# Substitutions in a minibinder against a DUF2533 domain-containing protein

The target is a DUF2533 domain-containing protein from Bacillaceae.

Target sequence: MSNVHEAISQHSKKQHNHIQSFLRLEAKRESFIEEAIQLCVNSLPFDVDKINQVTKQMNHLATEGIVPTRKLVTTDMVLEFVKRKYHK

Starting binder sequence: SRAELVERLAREIFRSIVRIYRELAEKEGVSEEDVRELARIVRDYFVEMGYDPRLAERFEEAFLREFLGQ

Structure prediction before any mutation:
């Protein structure tokens, strides 16, 4: 009985930590996306390299568990988002 | 939304717990007392990890239903 409880506790903790790692990376990715959007809105040079560095880390994490993948972001996606939201 | 994503991922953890326990129950047998104790432990663990207590209670109920037919 205690071995079953311990096995489930260890498994649940591992899965929880895996999800927490994903959520930290997603918050970081969203922050970098917002930075790119703000540069684009202000007609300043921007790139997507920092965003996609995190995206690739998230997709590697997804191979190891239950978290979803995220799409790579292109400069066209940022431009289209700004055009739609800010009519630019 | 983020809340919906978090809840979906919590359900995946719960499903994996059920899978693990089902395998053990099939091999070794489990008493009703063991199932009820583990259901409470599972609920409490989700609360400790910071998930919505109402969701954790629904997981406890689902666990009991799965193994005791409640």
């Amino acid at each position: 009985m205690s071995n079953v409880h311990e096995a489930i506790s260890q498994h649940s903790k591992k899965q929880h930590n895996h999800i927490q790692s994903f959520l930290r990376l997603e918050a970081k990715r969203e922050s970098f996306i917002e930075e790119a959007i703000q540069l684009c809105v202000n007609s300043l040079p921007f790139d997507v390299d920092k965003i996609n560095q995190v995206t690739k880390q998230m997709n590697h994490l997804a191979t190891e568990g239950i978290v979803p993948t995220r799409k790579l972001v292109t400069t066209d996606m940022v431009l289209e988002f700004v055009k739609r939201k800010y009519h630019k | 939304s983020r809340a919906e994503l978090v809840e979906r991922l919590a359900r995946e953890i719960f499903r994996s717990i059920v899978r693990i326990y089902r395998e053990l129950a099939e091999k070794e047998g489990v008493s009703e007392e063991d199932v009820r104790e583990l259901a409470r432990i599972v609920r409490d663990y989700f609360v400790e990890m910071g998930y919505d207590p109402r969701l954790a209670e629904r997981f406890e109920e689902a666990f009991l239903r799965e193994f005791l037919g409640q």

Every structure and outcome here is a computed prediction, and none has been measured.

## 1. M49->Q

The substitution M49->Q, in helix 2 of the binder, is predicted to weaken binding. It replaces a flexible, nonpolar side chain with a polar amide of similar length. Neither the starting design nor this variant can be placed reliably on the target, so contacts cannot explain the difference. The starting design remains the running best.

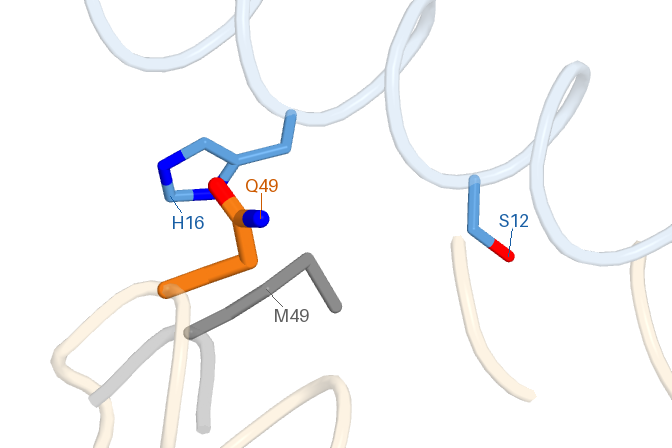
Binder substitution M49->Q, with the old side chain in gray, the new one in orange and target residues S12 and H16 in blue. Here and below, any dashes link polar atoms that lie close in one sampled model; the text goes by what most predictions agree on, which may be fewer bonds.

## 2. I20->E, L38->A and M49->K

This variant combines I20->E in helix 1 with L38->A and M49->K in helix 2, and it is predicted to bind worse. Two hydrophobic binder residues become charged and a third is shortened. The binder's placement is still uncertain, and the effects of the three substitutions cannot be separated. None is carried forward.

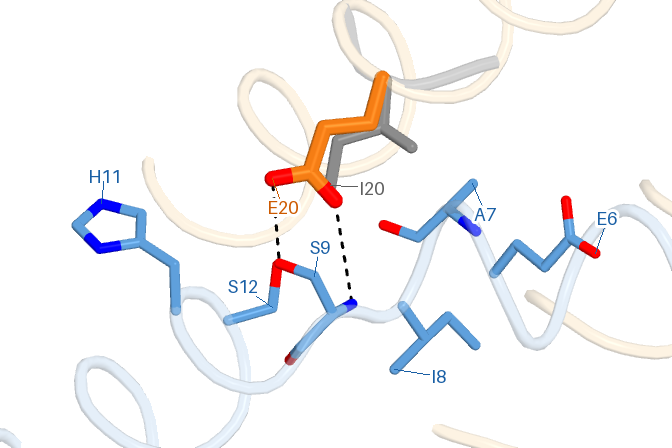
Binder substitution I20->E, with the old binder laid onto the new pose, near target residues E6, A7, I8, S9, H11 and S12.

## 3. I20->L

With I20->L in helix 1, the modelled interaction gets much stronger. The binder now takes a well-defined position, with its L20 resting against target I8 and H11. Leucine and isoleucine are equal in size, but leucine branches one carbon farther from the backbone and is generally more at ease in a helix. Shape and helix preference may both contribute, although there are no reliable earlier contacts to compare. This variant becomes the running best.

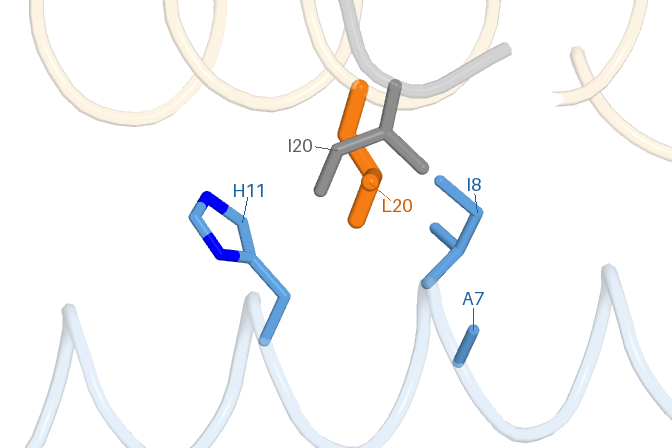
Binder substitution I20->L beside target residues A7, I8 and H11.

## 4. I13->L

The same exchange two turns earlier in helix 1, I13->L, is predicted to strengthen binding greatly. Binder I13 lies against target Q15 and I19, and L13 keeps these partners while also reaching target I66, in a loop. Nearby, binder L5 gains contact with target L23, and binder L9 with target L23 and V67. Leucine's shape may let it span the target's helix and loop, seating the start of helix 1 more closely on a hydrophobic surface. L13 joins L20 in the running best.

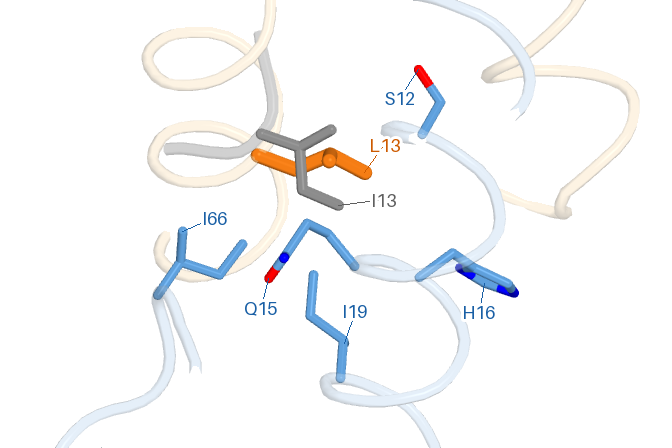
Binder substitution I13->L among target residues S12, Q15, H16, I19 and I66.

## 5. E33->R

Reversing a charge in helix 2 with E33->R is predicted to be harmless, leaving binding about the same. Neither glutamate nor arginine makes a lasting contact with the target, which probably explains why the sign of the charge matters so little here. The running best keeps E33.

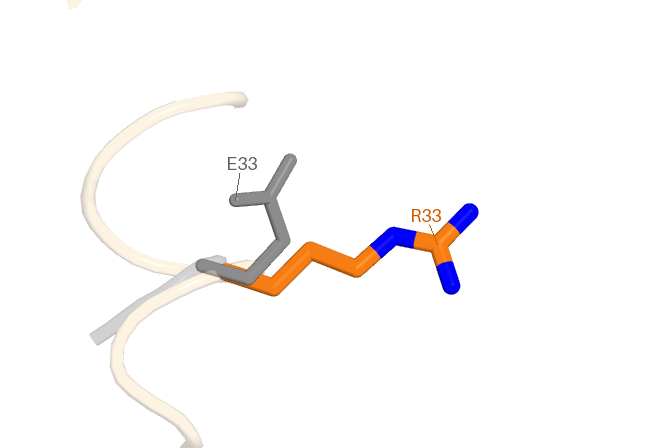
Binder substitution E33->R, with no target residue close enough to be drawn.

## 6. V6->S

Near the start of helix 1, V6->S is predicted to be very harmful. Binder V6 sits against target L23, whereas serine finds no consistent partner. Elsewhere, binder Y21 gains contact with target I8 and binder I41 loses target H5. The likely cost is the missing hydrophobic contact, since a small, polar serine is poorly suited to covering a leucine. V6 stays.

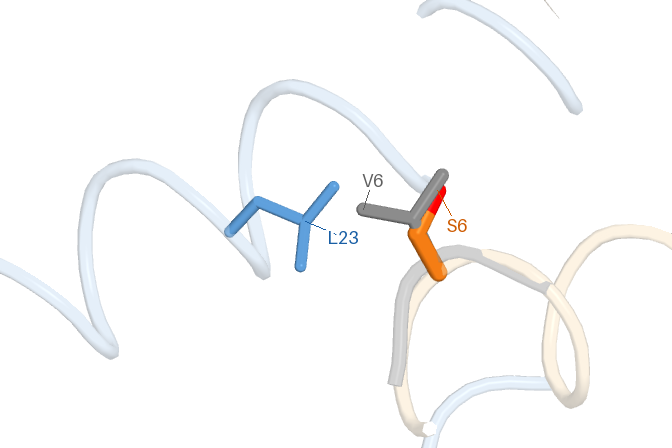
Binder substitution V6->S opposite target residue L23.

## 7. S16->Y

The variant with S16->Y, in the middle of helix 1, is predicted to bind worse. Binder S16 forms a hydrogen bond with target H11, and tyrosine trades that bond for packing against target H11, Q15 and I66.

Its neighbours shift as well. Binder L13 exchanges target Q15 for S12 and H16, binder I17 moves from target I8 to S12, and binder L20 loses target H11. The large ring seems to make its contacts at the expense of the fit around it. The running best retains S16.

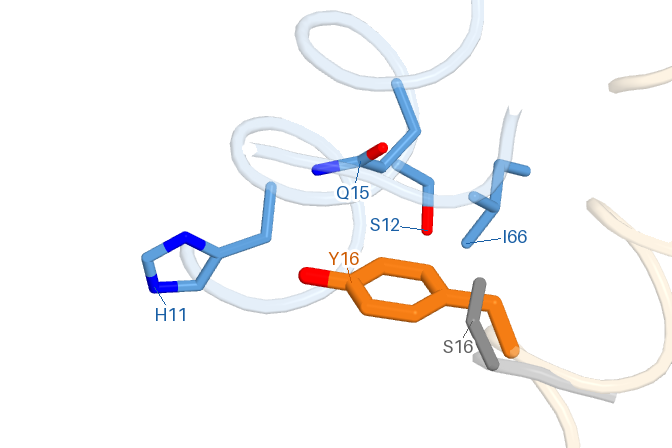
Binder substitution S16->Y with target residues H11, S12, Q15 and I66.

## 8. L5->F

When L5->F places an aromatic ring early in helix 1, the modelled interaction gets weaker. Phenylalanine keeps leucine's contacts with target F22 and L23 and adds target P68. One turn along the helix, however, binder L9 loses target F22, L23 and V67. The bulkier side chain may hold its neighbour away from the hydrophobic patch, costing more than it adds. The substitution is not kept.

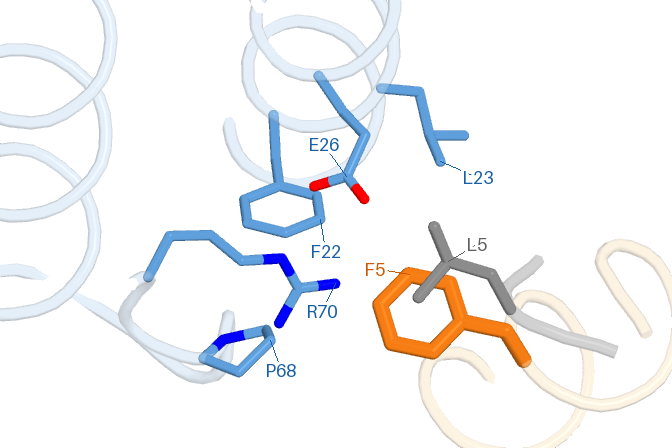
Binder substitution L5->F near target residues F22, L23, E26, P68 and R70.

## 9. V6->L

Lengthening a helix 1 side chain with V6->L is predicted to weaken binding. Leucine touches target L23 just as valine does, but binder R2 and L5 both lose contact with that residue. Farther away, the hydrogen bond from binder Y51 to target H16 disappears, while binder V30 gains contact with target M1. Together with the serine variant, this suggests that position 6 needs a side chain that is both nonpolar and compact. The running best keeps valine.

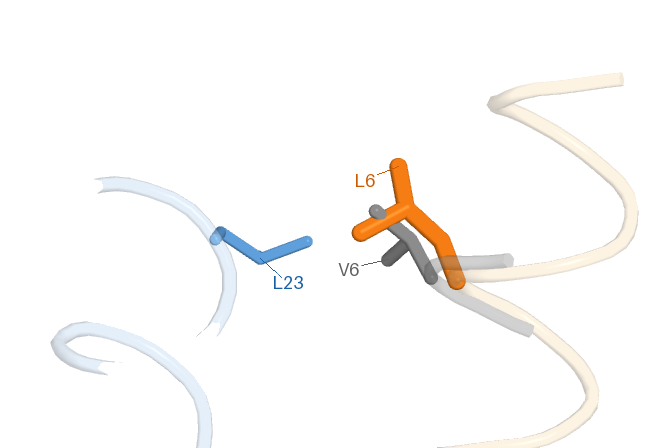
Binder substitution V6->L next to target residue L23.

## 10. R2->K, L5->F and I17->T

Three helix 1 substitutions, R2->K, L5->F and I17->T, are together predicted to be very harmful. Binder R2 leans on target L23, but K2 has no stable partner. F5 again adds target P68 to F22 and L23, while binder L9 again loses target F22 and L23. T17 keeps isoleucine's contact with target I8 and adds a hydrogen bond to target S12. Elsewhere, binder L13 loses target I66 and binder Y21 gains target I8.

The predicted loss is larger than for L5->F alone, so one or both of the other substitutions probably add to it. All three are dropped.

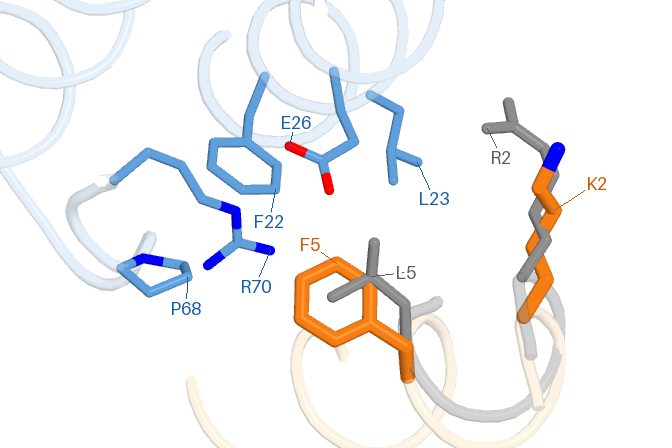
Binder substitutions L5->F and R2->K with target residues F22, L23, E26, P68 and R70.

## 11. L5->K, L24->S and I41->V

Combining L5->K and L24->S in helix 1 with I41->V in helix 2 gives a variant predicted to bind far worse. K5 forms salt bridges with target E26 and E30 but gives up leucine's packing against target F22 and L23. S24 only grazes target V4, where L24 makes a firm contact, and V41 loses isoleucine's contact with target H5. Binder V6 also parts from target L23, while binder L20 gains target A7.

A plausible reading is that surface salt bridges cannot repay the loss of hydrophobic packing at both ends of helix 1, though no single substitution can be blamed. The running best is unchanged.

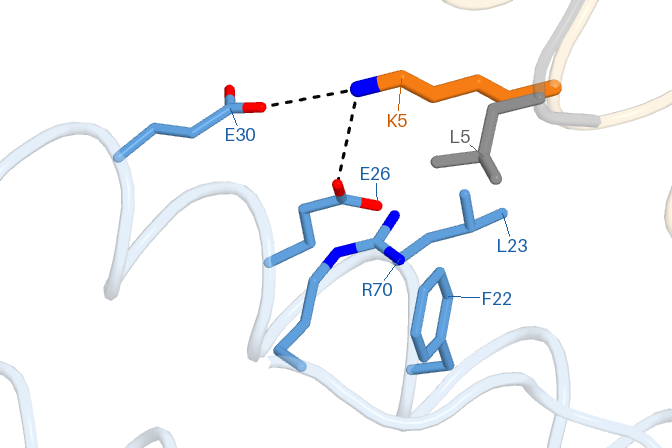
Binder substitution L5->K near target residues F22, L23, E26, E30 and R70.

## 12. L20->W

With L20->W in helix 1, the modelled interaction gets much weaker. Binder L20 fits against target I8 and H11. Tryptophan keeps target I8 and reaches V4 and A7, but leaves H11. Its broad indole ring is probably too large for the place leucine occupies. Since isoleucine also fares poorly here, the site appears to select for shape more than for hydrophobicity alone. L20 is retained.

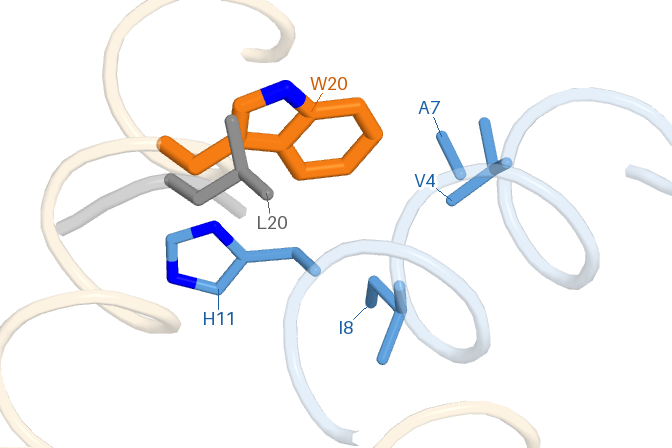
Binder substitution L20->W beside target residues V4, A7, I8 and H11.

## 13. E12->R, I41->S and Y45->F

The combination of E12->R in helix 1 with I41->S and Y45->F in helix 2 is predicted to be helpful. Binder E12 touches target I66. The longer R12 keeps that contact, forms a hydrogen bond to the I66 backbone and extends to target P68. Binder Y45 only brushes target S9 and S12, whereas F45, lacking the hydroxyl, settles against target S12, K13 and H16. S41 gives up isoleucine's contact with target H5. Binder L13, Y21 and E28 also gain contacts with target H16, I8 and V4, respectively.

Arginine is a good donor for a backbone carbonyl, and phenylalanine can pack closely without burying a polar group. These gains may outweigh the lost H5 contact, but no variant isolates their effects. All three substitutions enter the running best.

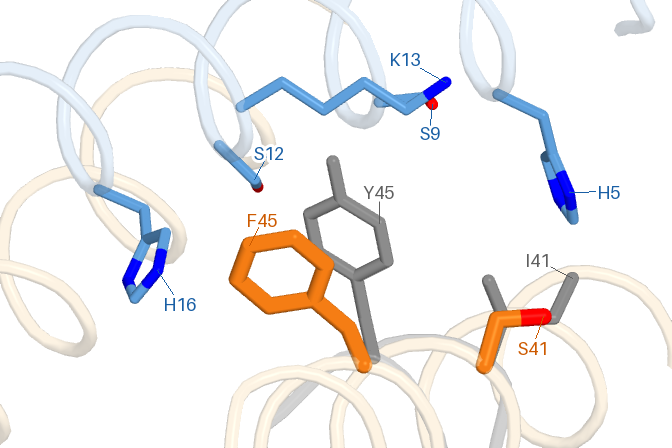
Binder substitutions Y45->F and I41->S with target residues H5, S9, S12, K13 and H16.

## 14. L38->G

Removing a helix 2 side chain with L38->G is predicted to leave binding about the same. Binder L38 lies against target H5 and I8, and glycine makes no persistent contact. The contacts do not explain this tolerance, though it may help that helix 1 also covers target I8. With no predicted gain, the running best keeps L38.

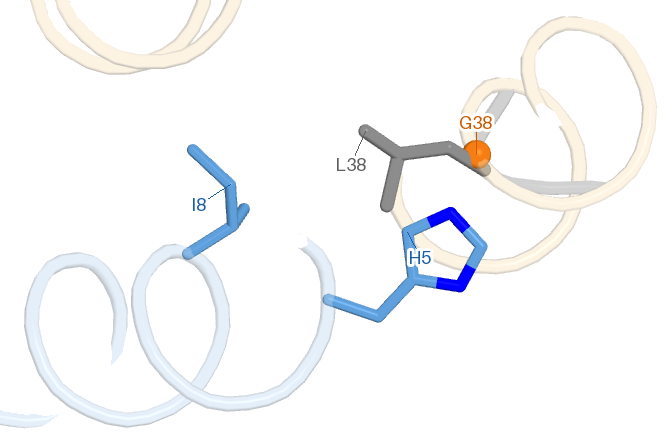
Binder substitution L38->G opposite target residues H5 and I8.

## 15. I17->H

In helix 1, I17->H is predicted to weaken binding. Binder I17 packs against target I8, and histidine exchanges this for a hydrogen bond to target S12. Binder S16 switches its hydrogen bond from target H11 to Q15, and binder Y21 leaves target V4 and bonds to target H5. Binder L13 gains target S12, while binder L9 loses target P68. The new hydrogen bonds must compete with water and apparently do not make up for the lost nonpolar packing. I17 stays.

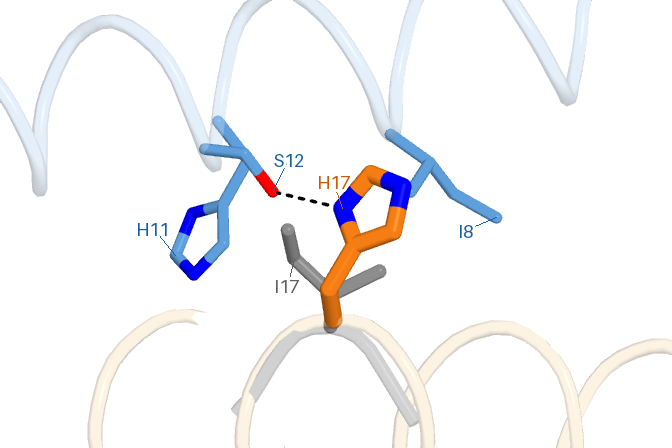
Binder substitution I17->H near target residues I8, H11 and S12.

## 16. L38->A

The helix 2 substitution L38->A is predicted to be harmless, with binding essentially unchanged. Like glycine, alanine loses leucine's contacts with target H5 and I8. The agreement between these variants suggests that L38 contributes little despite touching the target. The substitution is not carried forward.

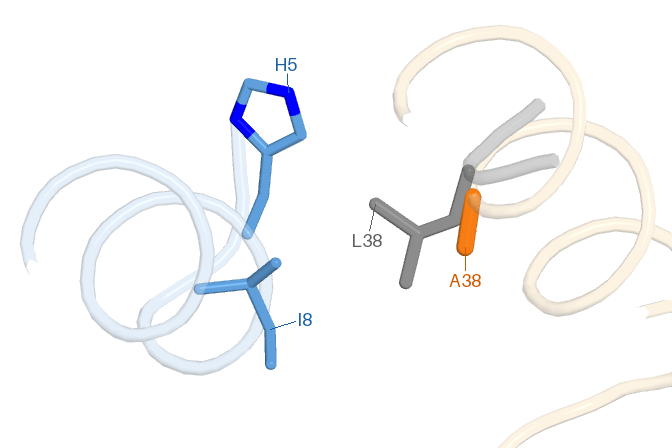
Binder substitution L38->A beside target residues H5 and I8.

## The final design

The overall best is variant 13, which carries E12->R, I13->L, I20->L, I41->S and Y45->F. It is predicted to bind far better than the starting design, and its interface is modelled with confidence.

Final binder sequence: SRAELVERLARRLFRSIVRLYRELAEKEGVSEEDVRELARSVRDFFVEMGYDPRLAERFEEAFLREFLGQ

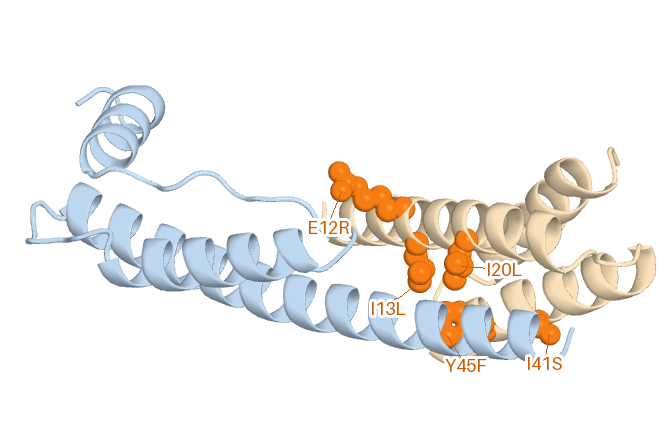
The final complex, with the target in pale blue, the binder in pale orange and the side chains that differ from the start as orange spheres.

## What this target wants from a binder

The predictions favor a stripe of closely fitted aliphatic side chains along binder helix 1. The clearest gains come from leucine at position 20, against target I8 and H11, and leucine at position 13, between target I19 and I66. Binder L5, a compact V6 and L9 cover the patch around target F22 and L23, while binder I17 and L24 meet target I8 and V4. Within this stripe, a small serine at position 16 supplies a hydrogen bond to target H11.

Alongside the stripe, binder R12 bonds to the backbone of the target's loop, and binder F45, M49 and Y51 gather around target H16. R12 and F45 are supported only as a set with S41. Binder position 33 tolerates a charge reversal, and position 38 tolerates losing its side chain.

The predictions disfavor extra bulk at binder positions 5, 6, 16 and 20, isoleucine at 13 and 20, and polar replacements at 6 and 17. They favor preserving the hydrophobic fit of helix 1 over adding a ring, hydrogen bond or salt bridge that disturbs it.